Mutating a minibinder against Microbacterium uridine kinase

The starting design was a 63-residue minibinder that laid a strand and the following loop along a loop of Microbacterium uridine kinase, with its own helix resting against a neighbouring target helix. All structures and binding changes described here came from computational prediction, with nothing measured in the lab.

Target sequence, possibly a single domain of the enzyme: MRDTSATAVFDALVADITQHYGRGRILVAIEGPSAEATARFADDLAGAIRAQGRSANRASAHGDAYRPDEDDTALRATLAEFRKEDGDGYLLVDGRFLLSPRLRGAWHFRVWLEGDVPLSPESYAEQVKYVRDEAPRGQADAIYDVTTPDGPKRIWSDSC

Starting binder sequence: MLKFRLIVEHKSGRIFDFRVEIDEDGDLFISLPFEQLQNLSDDEVEFIEEVIEMLEEYAEEQR

Structure prediction before any mutation:
Amino acid sequence: MRDTSATAVFDALVADITQHYGRGRILVAIEGPSAEATARFADDLAGAIRAQGRSANRASAHGDAYRPDEDDTALRATLAEFRKEDGDGYLLVDGRFLLSPRLRGAWHFRVWLEGDVPLSPESYAEQVKYVRDEAPRGQADAIYDVTTPDGPKRIWSDSC
Amino acid sequence: MLKFRLIVEHKSGRIFDFRVEIDEDGDLFISLPFEQLQNLSDDEVEFIEEVIEMLEEYAEEQR
């Protein structure tokens, strides 16, 4: 027995994206609480896009810092190569710090994922400061709660 | 294995719901709901760091 609620969520997200970005070379960022969560979400979204007969490509970009001096040359080259190709299509990039000031302007559509954030000794201070200082959630076009990976739920943030 | 939630209130009124696991090897895993990291003051950031340090000390003492 398949759970169709997740399928409906991703179909709705595809409709949301394609409503404004139905043509061209479209760049989509997926950022959230963990590499596993963002990769899972991006793979499922890519599948939903492809199920509608549209081209969807995948990339990952998990930088160590959100600061202006972080080297993102490889990511920017990937985005540039995708934008040069002919035909309509989507590039879904899962990653870390994608909605930071240095990168937030690169995306046509930005997805923020909510869930449990691991507070590891190696990176918890950087993650906490990023979220506090840059407010990446506020930069997103769509927000989902992925605490339960099999059942992502759209969060509507109309009150601010 | 020890698994619990630590729900604490900062003097600002903010609530932090820490999810804590100490596995059979004594390794500590801590997480917070990502939404609880929004718009933190400097005091709130330091508070989170202090709670993490307290949990690290607790896990070490359980050896």

Binder Ile30 and Leu32 made backbone hydrogen bonds with target Leu119 and Val117, respectively. Binder Phe34 lay among target residues including Trp112, Val117 and Val131, while Val45, Glu49 and Ile52 on the binder helix covered target Val128, Tyr124 and Leu119. Salt bridges joined binder Arg19 to target Asp116 and binder Asp42 to target Arg132. Below, mutated positions always belong to the binder and residues numbered above 100 to the target. Each candidate was made from, and compared with, the best design so far.

The first candidate carried Leu32Phe, in the binder loop, where leucine bonded to the Val117 backbone and leaned on Leu119. The predicted effect was negative. No reliable binding pose emerged, perhaps because a rigid ring was too bulky beside the paired backbones.

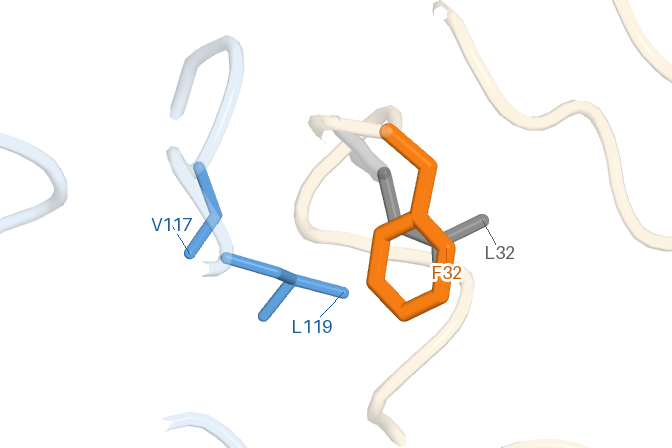
Leu32Phe near target Val117 and Leu119, with the old side chain in gray, the new one in orange and target residues in blue. Throughout, dashed lines are the polar contacts of just the one model drawn; some don't hold up in repeat predictions, and the text doesn't count them.

Next came Ser31Gln with Leu37Met. The strand serine only grazed the target stretch from Asp116 to Leu119, and the loop leucine touched Val117. This pair was predicted to be damaging. The binder could not be placed with confidence, and neither mutation could be blamed individually.

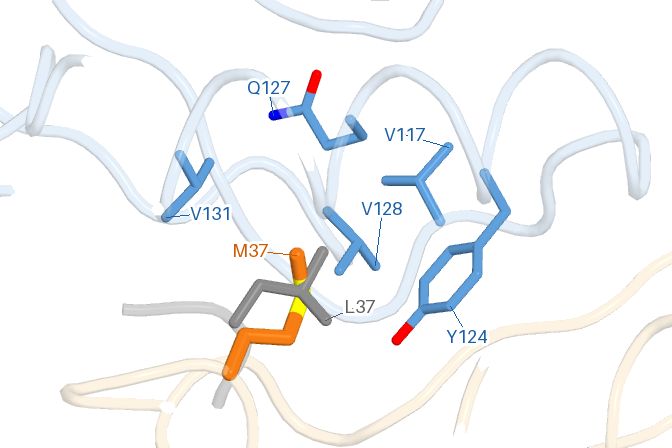
Leu37Met with target Val117, Tyr124, Gln127, Val128 and Val131.

Leu37Phe, on its own, put a ring in place of that leucine beside Val117. It was predicted to be tolerated, with no real gain, so leucine stayed. The phenylalanine reached Val117, Leu119, Tyr124, Gln127, Val128 and Val131. This largely nonpolar patch apparently had room for a ring, although wider contact brought no advantage.

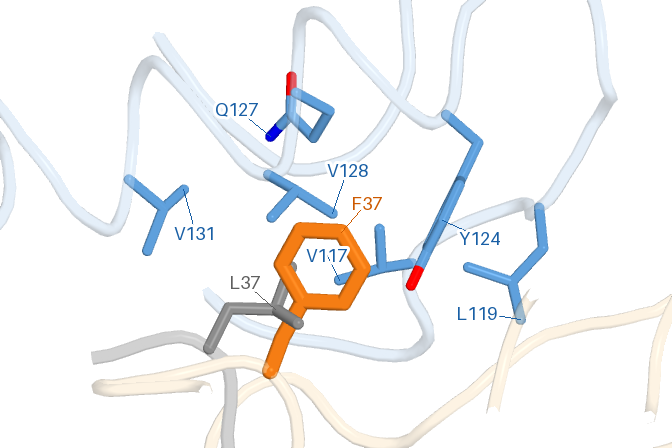
Leu37Phe with target Val117, Leu119, Tyr124, Gln127, Val128 and Val131.

Glu9Arg, Phe34Tyr and Ile52Met arrived together. Glu9, on the first strand, had no lasting target contact. Phe34 sat against Trp112, Val117, Val131 and their neighbours and bonded to the Gly115 backbone, while Ile52 touched Leu119 and Tyr124. The predicted effect was strongly positive, making this the best design so far. Tyr34 kept Trp112, Val117 and Val131, added Pro136 and Arg137, and hydrogen bonded to the Arg137 backbone. Met52 had the same partners as before, Arg9 stayed out of the interface, and binder Ile30 lost its packing against Leu119. A ring anchored by its hydroxyl was a plausible explanation, though the tyrosine was not tested alone.

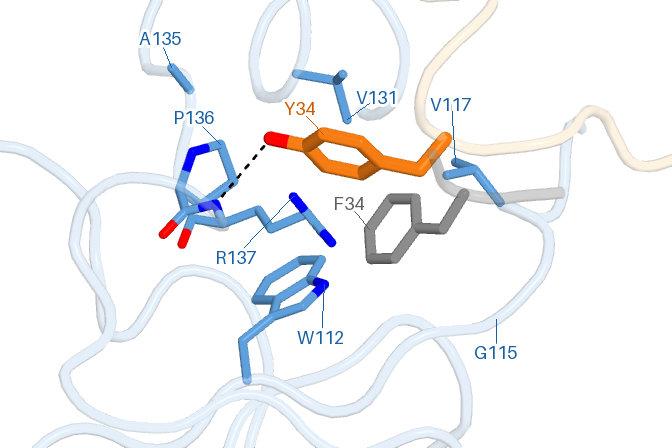
Phe34Tyr with target Trp112, Gly115, Val117, Val131, Ala135, Pro136 and Arg137.

The following candidate combined Ile30Val, Leu32Arg and Leu37His. Ile30 and Leu32 supplied the backbone pairing, Leu32 also touched Leu119, and Leu37 now lay against Val117 and Val131. The combination was predicted to be severely damaging. The binder shifted: Val30 kept its backbone bond, Arg32 bonded to Asp116 instead of Val117, and all three new residues met Tyr124. Binder Tyr34 lost Val117, Pro136 and its bond to Arg137. Putting polar groups in place of two leucines probably unsettled the nonpolar centre of the interface.

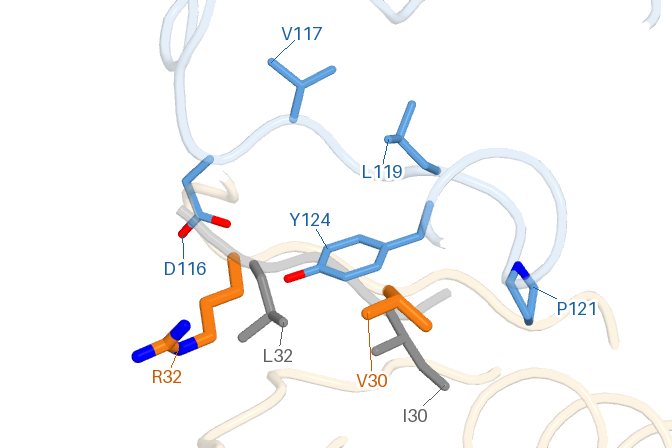
Ile30Val and Leu32Arg with target Asp116, Val117, Leu119, Pro121 and Tyr124.

Ile30Leu and Tyr34Asp changed the strand residue paired with Leu119 and the ring lodged between Trp112 and Arg137. A large negative effect was predicted. Leu30 kept its backbone bond and touched Tyr124, but the binder moved and its Leu32 lost both Val117 and Leu119. Asp34 bonded to the Gly115 backbone and sat close to Glu114, so charge repulsion may have compounded the loss of the ring.

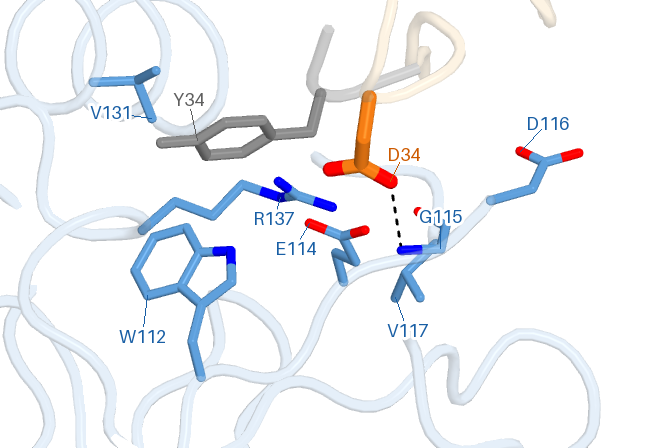
Tyr34Asp with target Trp112, Glu114, Gly115, Asp116, Val117, Val131 and Arg137.

Tyr34Asn with Leu37Ile altered two loop residues that both touched Val117 and Val131. These mutations were predicted to be highly damaging, and no dependable pose was found. Asparagine brought no charge, which suggested that losing the ring could matter in itself, though the isoleucine may have contributed.

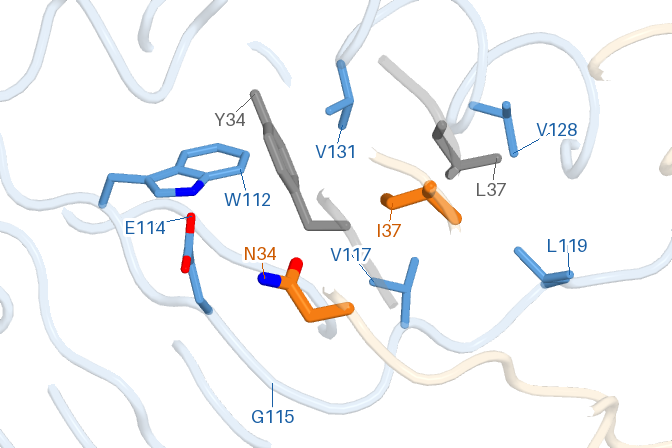
Tyr34Asn and Leu37Ile with target Trp112, Glu114, Gly115, Val117, Leu119, Val128 and Val131.

Gln38His and Glu56Asp replaced a loop residue that brushed Val131 and a helix residue resting on Pro121. The predicted effect was neutral, and the pair was not kept. His38 touched Trp112, Val131 and Arg137 and hydrogen bonded to Glu114, while the shorter Asp56 lost steady contact. Binder Tyr34 gave up Pro136 and Arg137 for target Gly32, Pro33 and Gly115, so gains and losses may have cancelled.

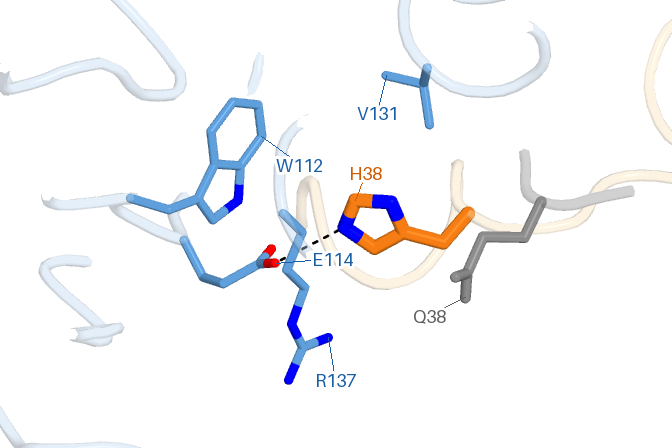
Gln38His with target Trp112, Glu114, Val131 and Arg137.

Met52Ile restored the original helix residue where methionine touched Leu119 and Tyr124. It was predicted to be advantageous and became the best design so far. The partners were unchanged, so the contacts did not explain the gain, though a stiffer, branched side chain may have fitted better. This also pointed to Tyr34 or Arg9 as the source of the earlier improvement.

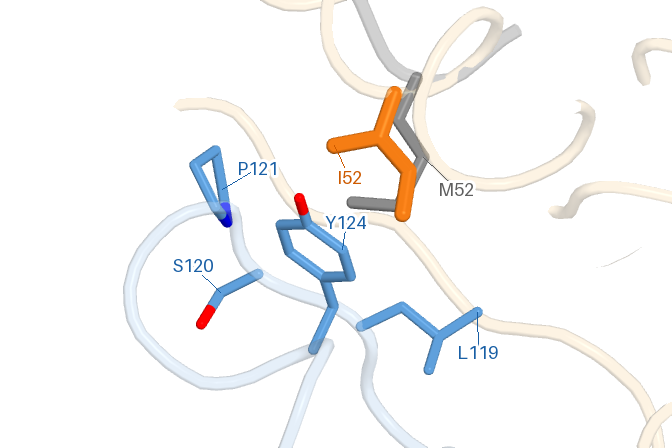
Met52Ile with target Leu119, Ser120, Pro121 and Tyr124.

Leu37Ile was then tried alone, at the position touching Val117 and Val131. Here the predicted effect was negative. Isoleucine kept both valines and added Val128, so lost contacts were not the cause. Branching next to the backbone may have suited the loop less well than leucine or phenylalanine did.

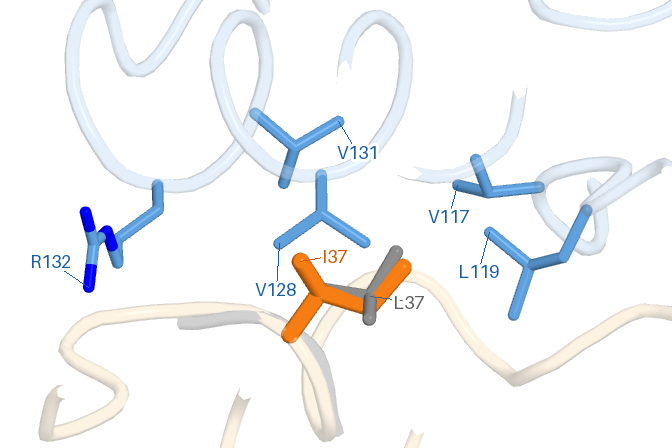
Leu37Ile with target Val117, Leu119, Val128, Val131 and Arg132.

Leu37Asn swapped the same leucine, beside the same valines, for an amide of similar size. The prediction was strongly negative, with no trustworthy pose. The valine side chains offered an amide no hydrogen bonding partners, which probably made it costly to bury.

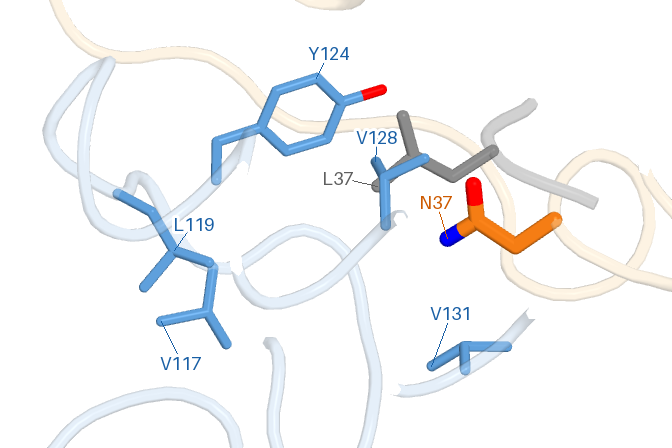
Leu37Asn with target Val117, Leu119, Tyr124, Val128 and Val131.

Another candidate brought Arg19Met, Leu28Tyr and Val45Asp. On the binder strands, Arg19 formed the salt bridge to Asp116 and Leu28 lightly touched Pro121. On the helix, Val45 lay against Val128 and Arg132. The set was predicted to be very damaging and left the binder's placement uncertain. Removing a salt bridge and putting a charge against Val128 were both possible causes.

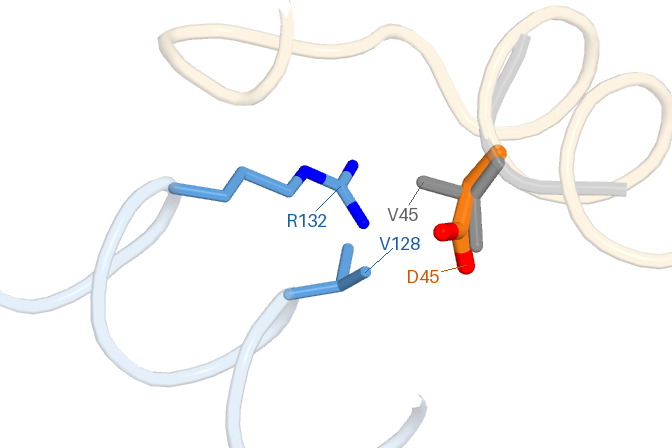
Val45Asp, with the variant laid onto the earlier design's pose, near target Val128 and Arg132.

Leu32Arg and Leu40Glu put charges at two loop positions, one contacting Val117 and Leu119 and the other Arg132. Their predicted effect was sharply negative, and no convincing complex formed in the model. Any attraction between glutamate and Arg132 apparently failed to make up for the two missing leucines.

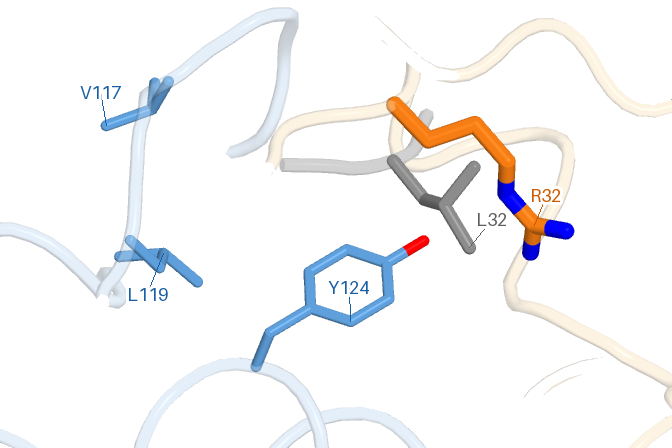
Leu32Arg with target Val117, Leu119 and Tyr124.

Gln38Leu was paired with Glu49Lys. At this stage the glutamine hydrogen bonded to Arg137, and the helix glutamate lay against Tyr124. The pair was predicted to be advantageous and was carried forward as the best design so far. Leu38 touched Ala135, while Lys49 stayed against Tyr124. A new nonpolar contact may have helped, as may a positive charge on an otherwise acidic helix, but the two effects were not separated.

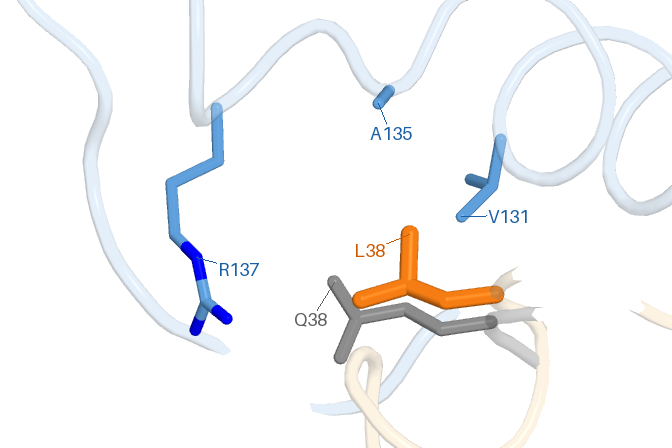
Gln38Leu with target Val131, Ala135 and Arg137.

Glu35Ile changed a loop residue that by now formed a salt bridge with Arg137. This single mutation was predicted to be severely damaging, leaving no well-defined pose. Isoleucine could not pair with the arginine, so the bridge probably helped hold this end of the loop.

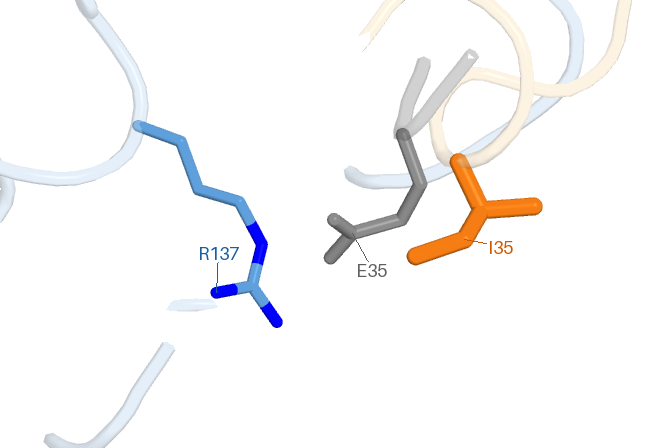
Glu35Ile beside target Arg137.

Tyr34Lys and Ile48Leu replaced the ring bonded to the Arg137 backbone and a helix residue with only marginal contact to Leu119. The predicted effect was large and negative, and the binder could not be positioned reliably. Lysine seemed the likelier cause, since it lacked a flat face for Trp112 and the valines and brought a positive charge near Arg137.

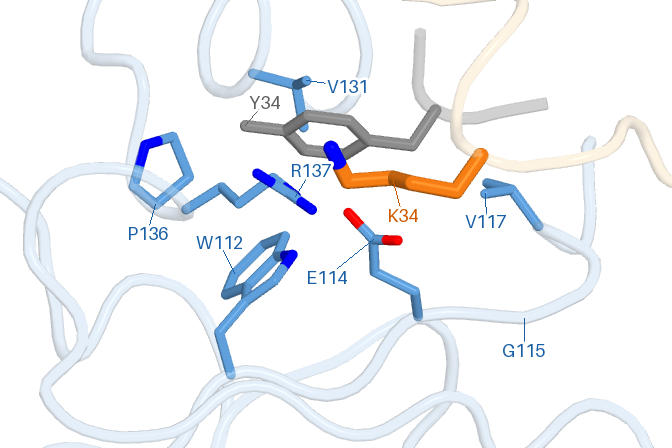
Tyr34Lys with target Trp112, Glu114, Gly115, Val117, Val131, Pro136 and Arg137.

Leu40Asp tested a loop residue that lay against Arg132 and hydrogen bonded to it through the backbone. It was predicted to be highly damaging. No credible pose remained, despite the complementary charge. The leucine may have been covering the arginine's hydrocarbon stem or supporting the binder's own loop.

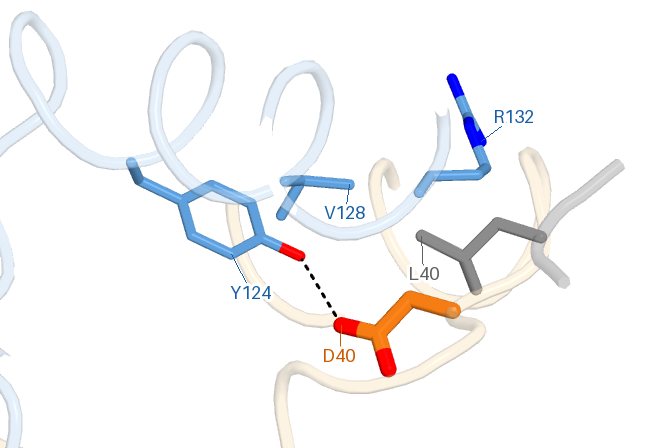
Leu40Asp with target Tyr124, Val128 and Arg132.

Leu40Tyr put an aromatic side chain at that same contact with Arg132. Again the predicted effect was strongly negative, with the pose unresolved. The ring may have been too large, suggesting that shape mattered here as well as nonpolar character.

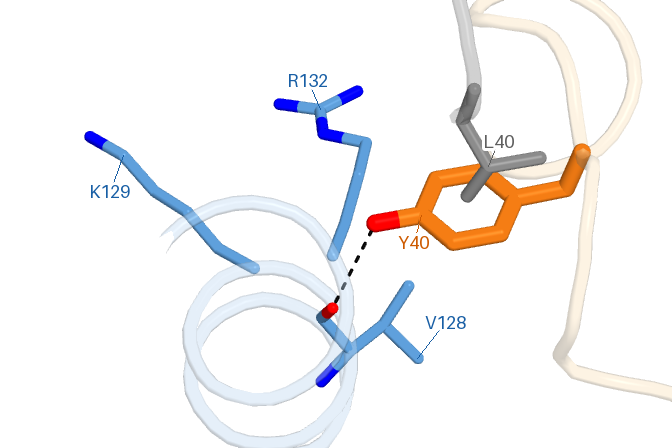
Leu40Tyr with target Val128, Lys129 and Arg132.

Ile30Leu with Leu40Ala changed the residue paired with the Leu119 backbone and trimmed the leucine beside Arg132. The pair was predicted to be damaging. Leu30 kept its backbone bond and added packing against Leu119, while Ala40 still touched Arg132 but lost the hydrogen bond. That loss may have explained the decline, although neither mutation was isolated.

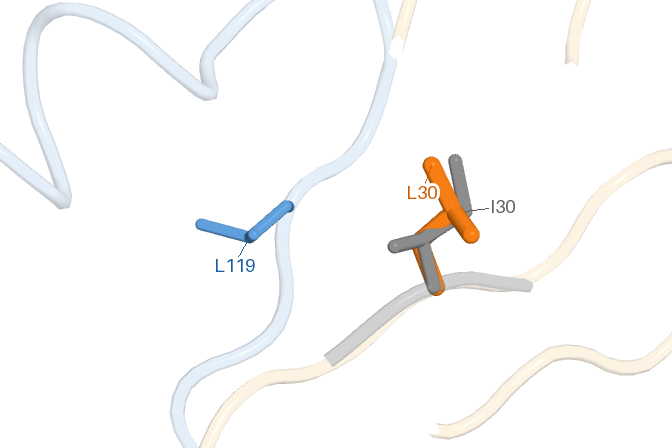
Ile30Leu beside target Leu119.

The best design overall was the candidate that introduced Gln38Leu and Glu49Lys, and it also carried Glu9Arg and Phe34Tyr. Its interface was modelled with confidence, and its predicted binding was far better than that of the starting design.

Final binder sequence: MLKFRLIVRHKSGRIFDFRVEIDEDGDLFISLPYEQLLNLSDDEVEFIKEVIEMLEEYAEEQR

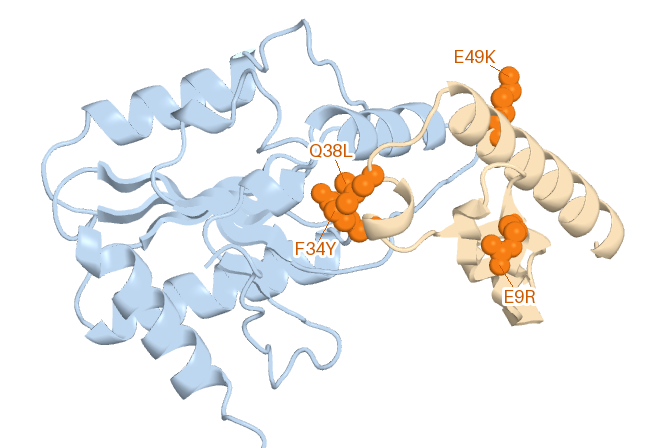
The whole final complex, with the target in pale blue, the binder in pale orange and side chains that differ from the start as orange spheres.

For this target, the predictions favored backbone pairing of binder positions 30 and 32 with target Leu119 and Val117, surrounded by well-fitted nonpolar side chains. The preferred arrangement had leucine at 32, tyrosine at 34 between Trp112 and Arg137, leucine or phenylalanine at 37 over the target valines, leucine at 40 against Arg132, and isoleucine rather than methionine at 52. Around these, the best design kept Val45 against Val128 and salt bridges from binder Arg19, Glu35 and Asp42 to target Asp116, Arg137 and Arg132, with only Glu35 tested alone. Leu38 and Lys49 were favored as a pair. The predictions argued against losing the ring at 34 or the acid at 35, against bulky rings at 32 and 40, against isoleucine at 37, and against polar or charged replacements for the leucines at 32, 37 and 40, even with an opposite charge nearby on the target.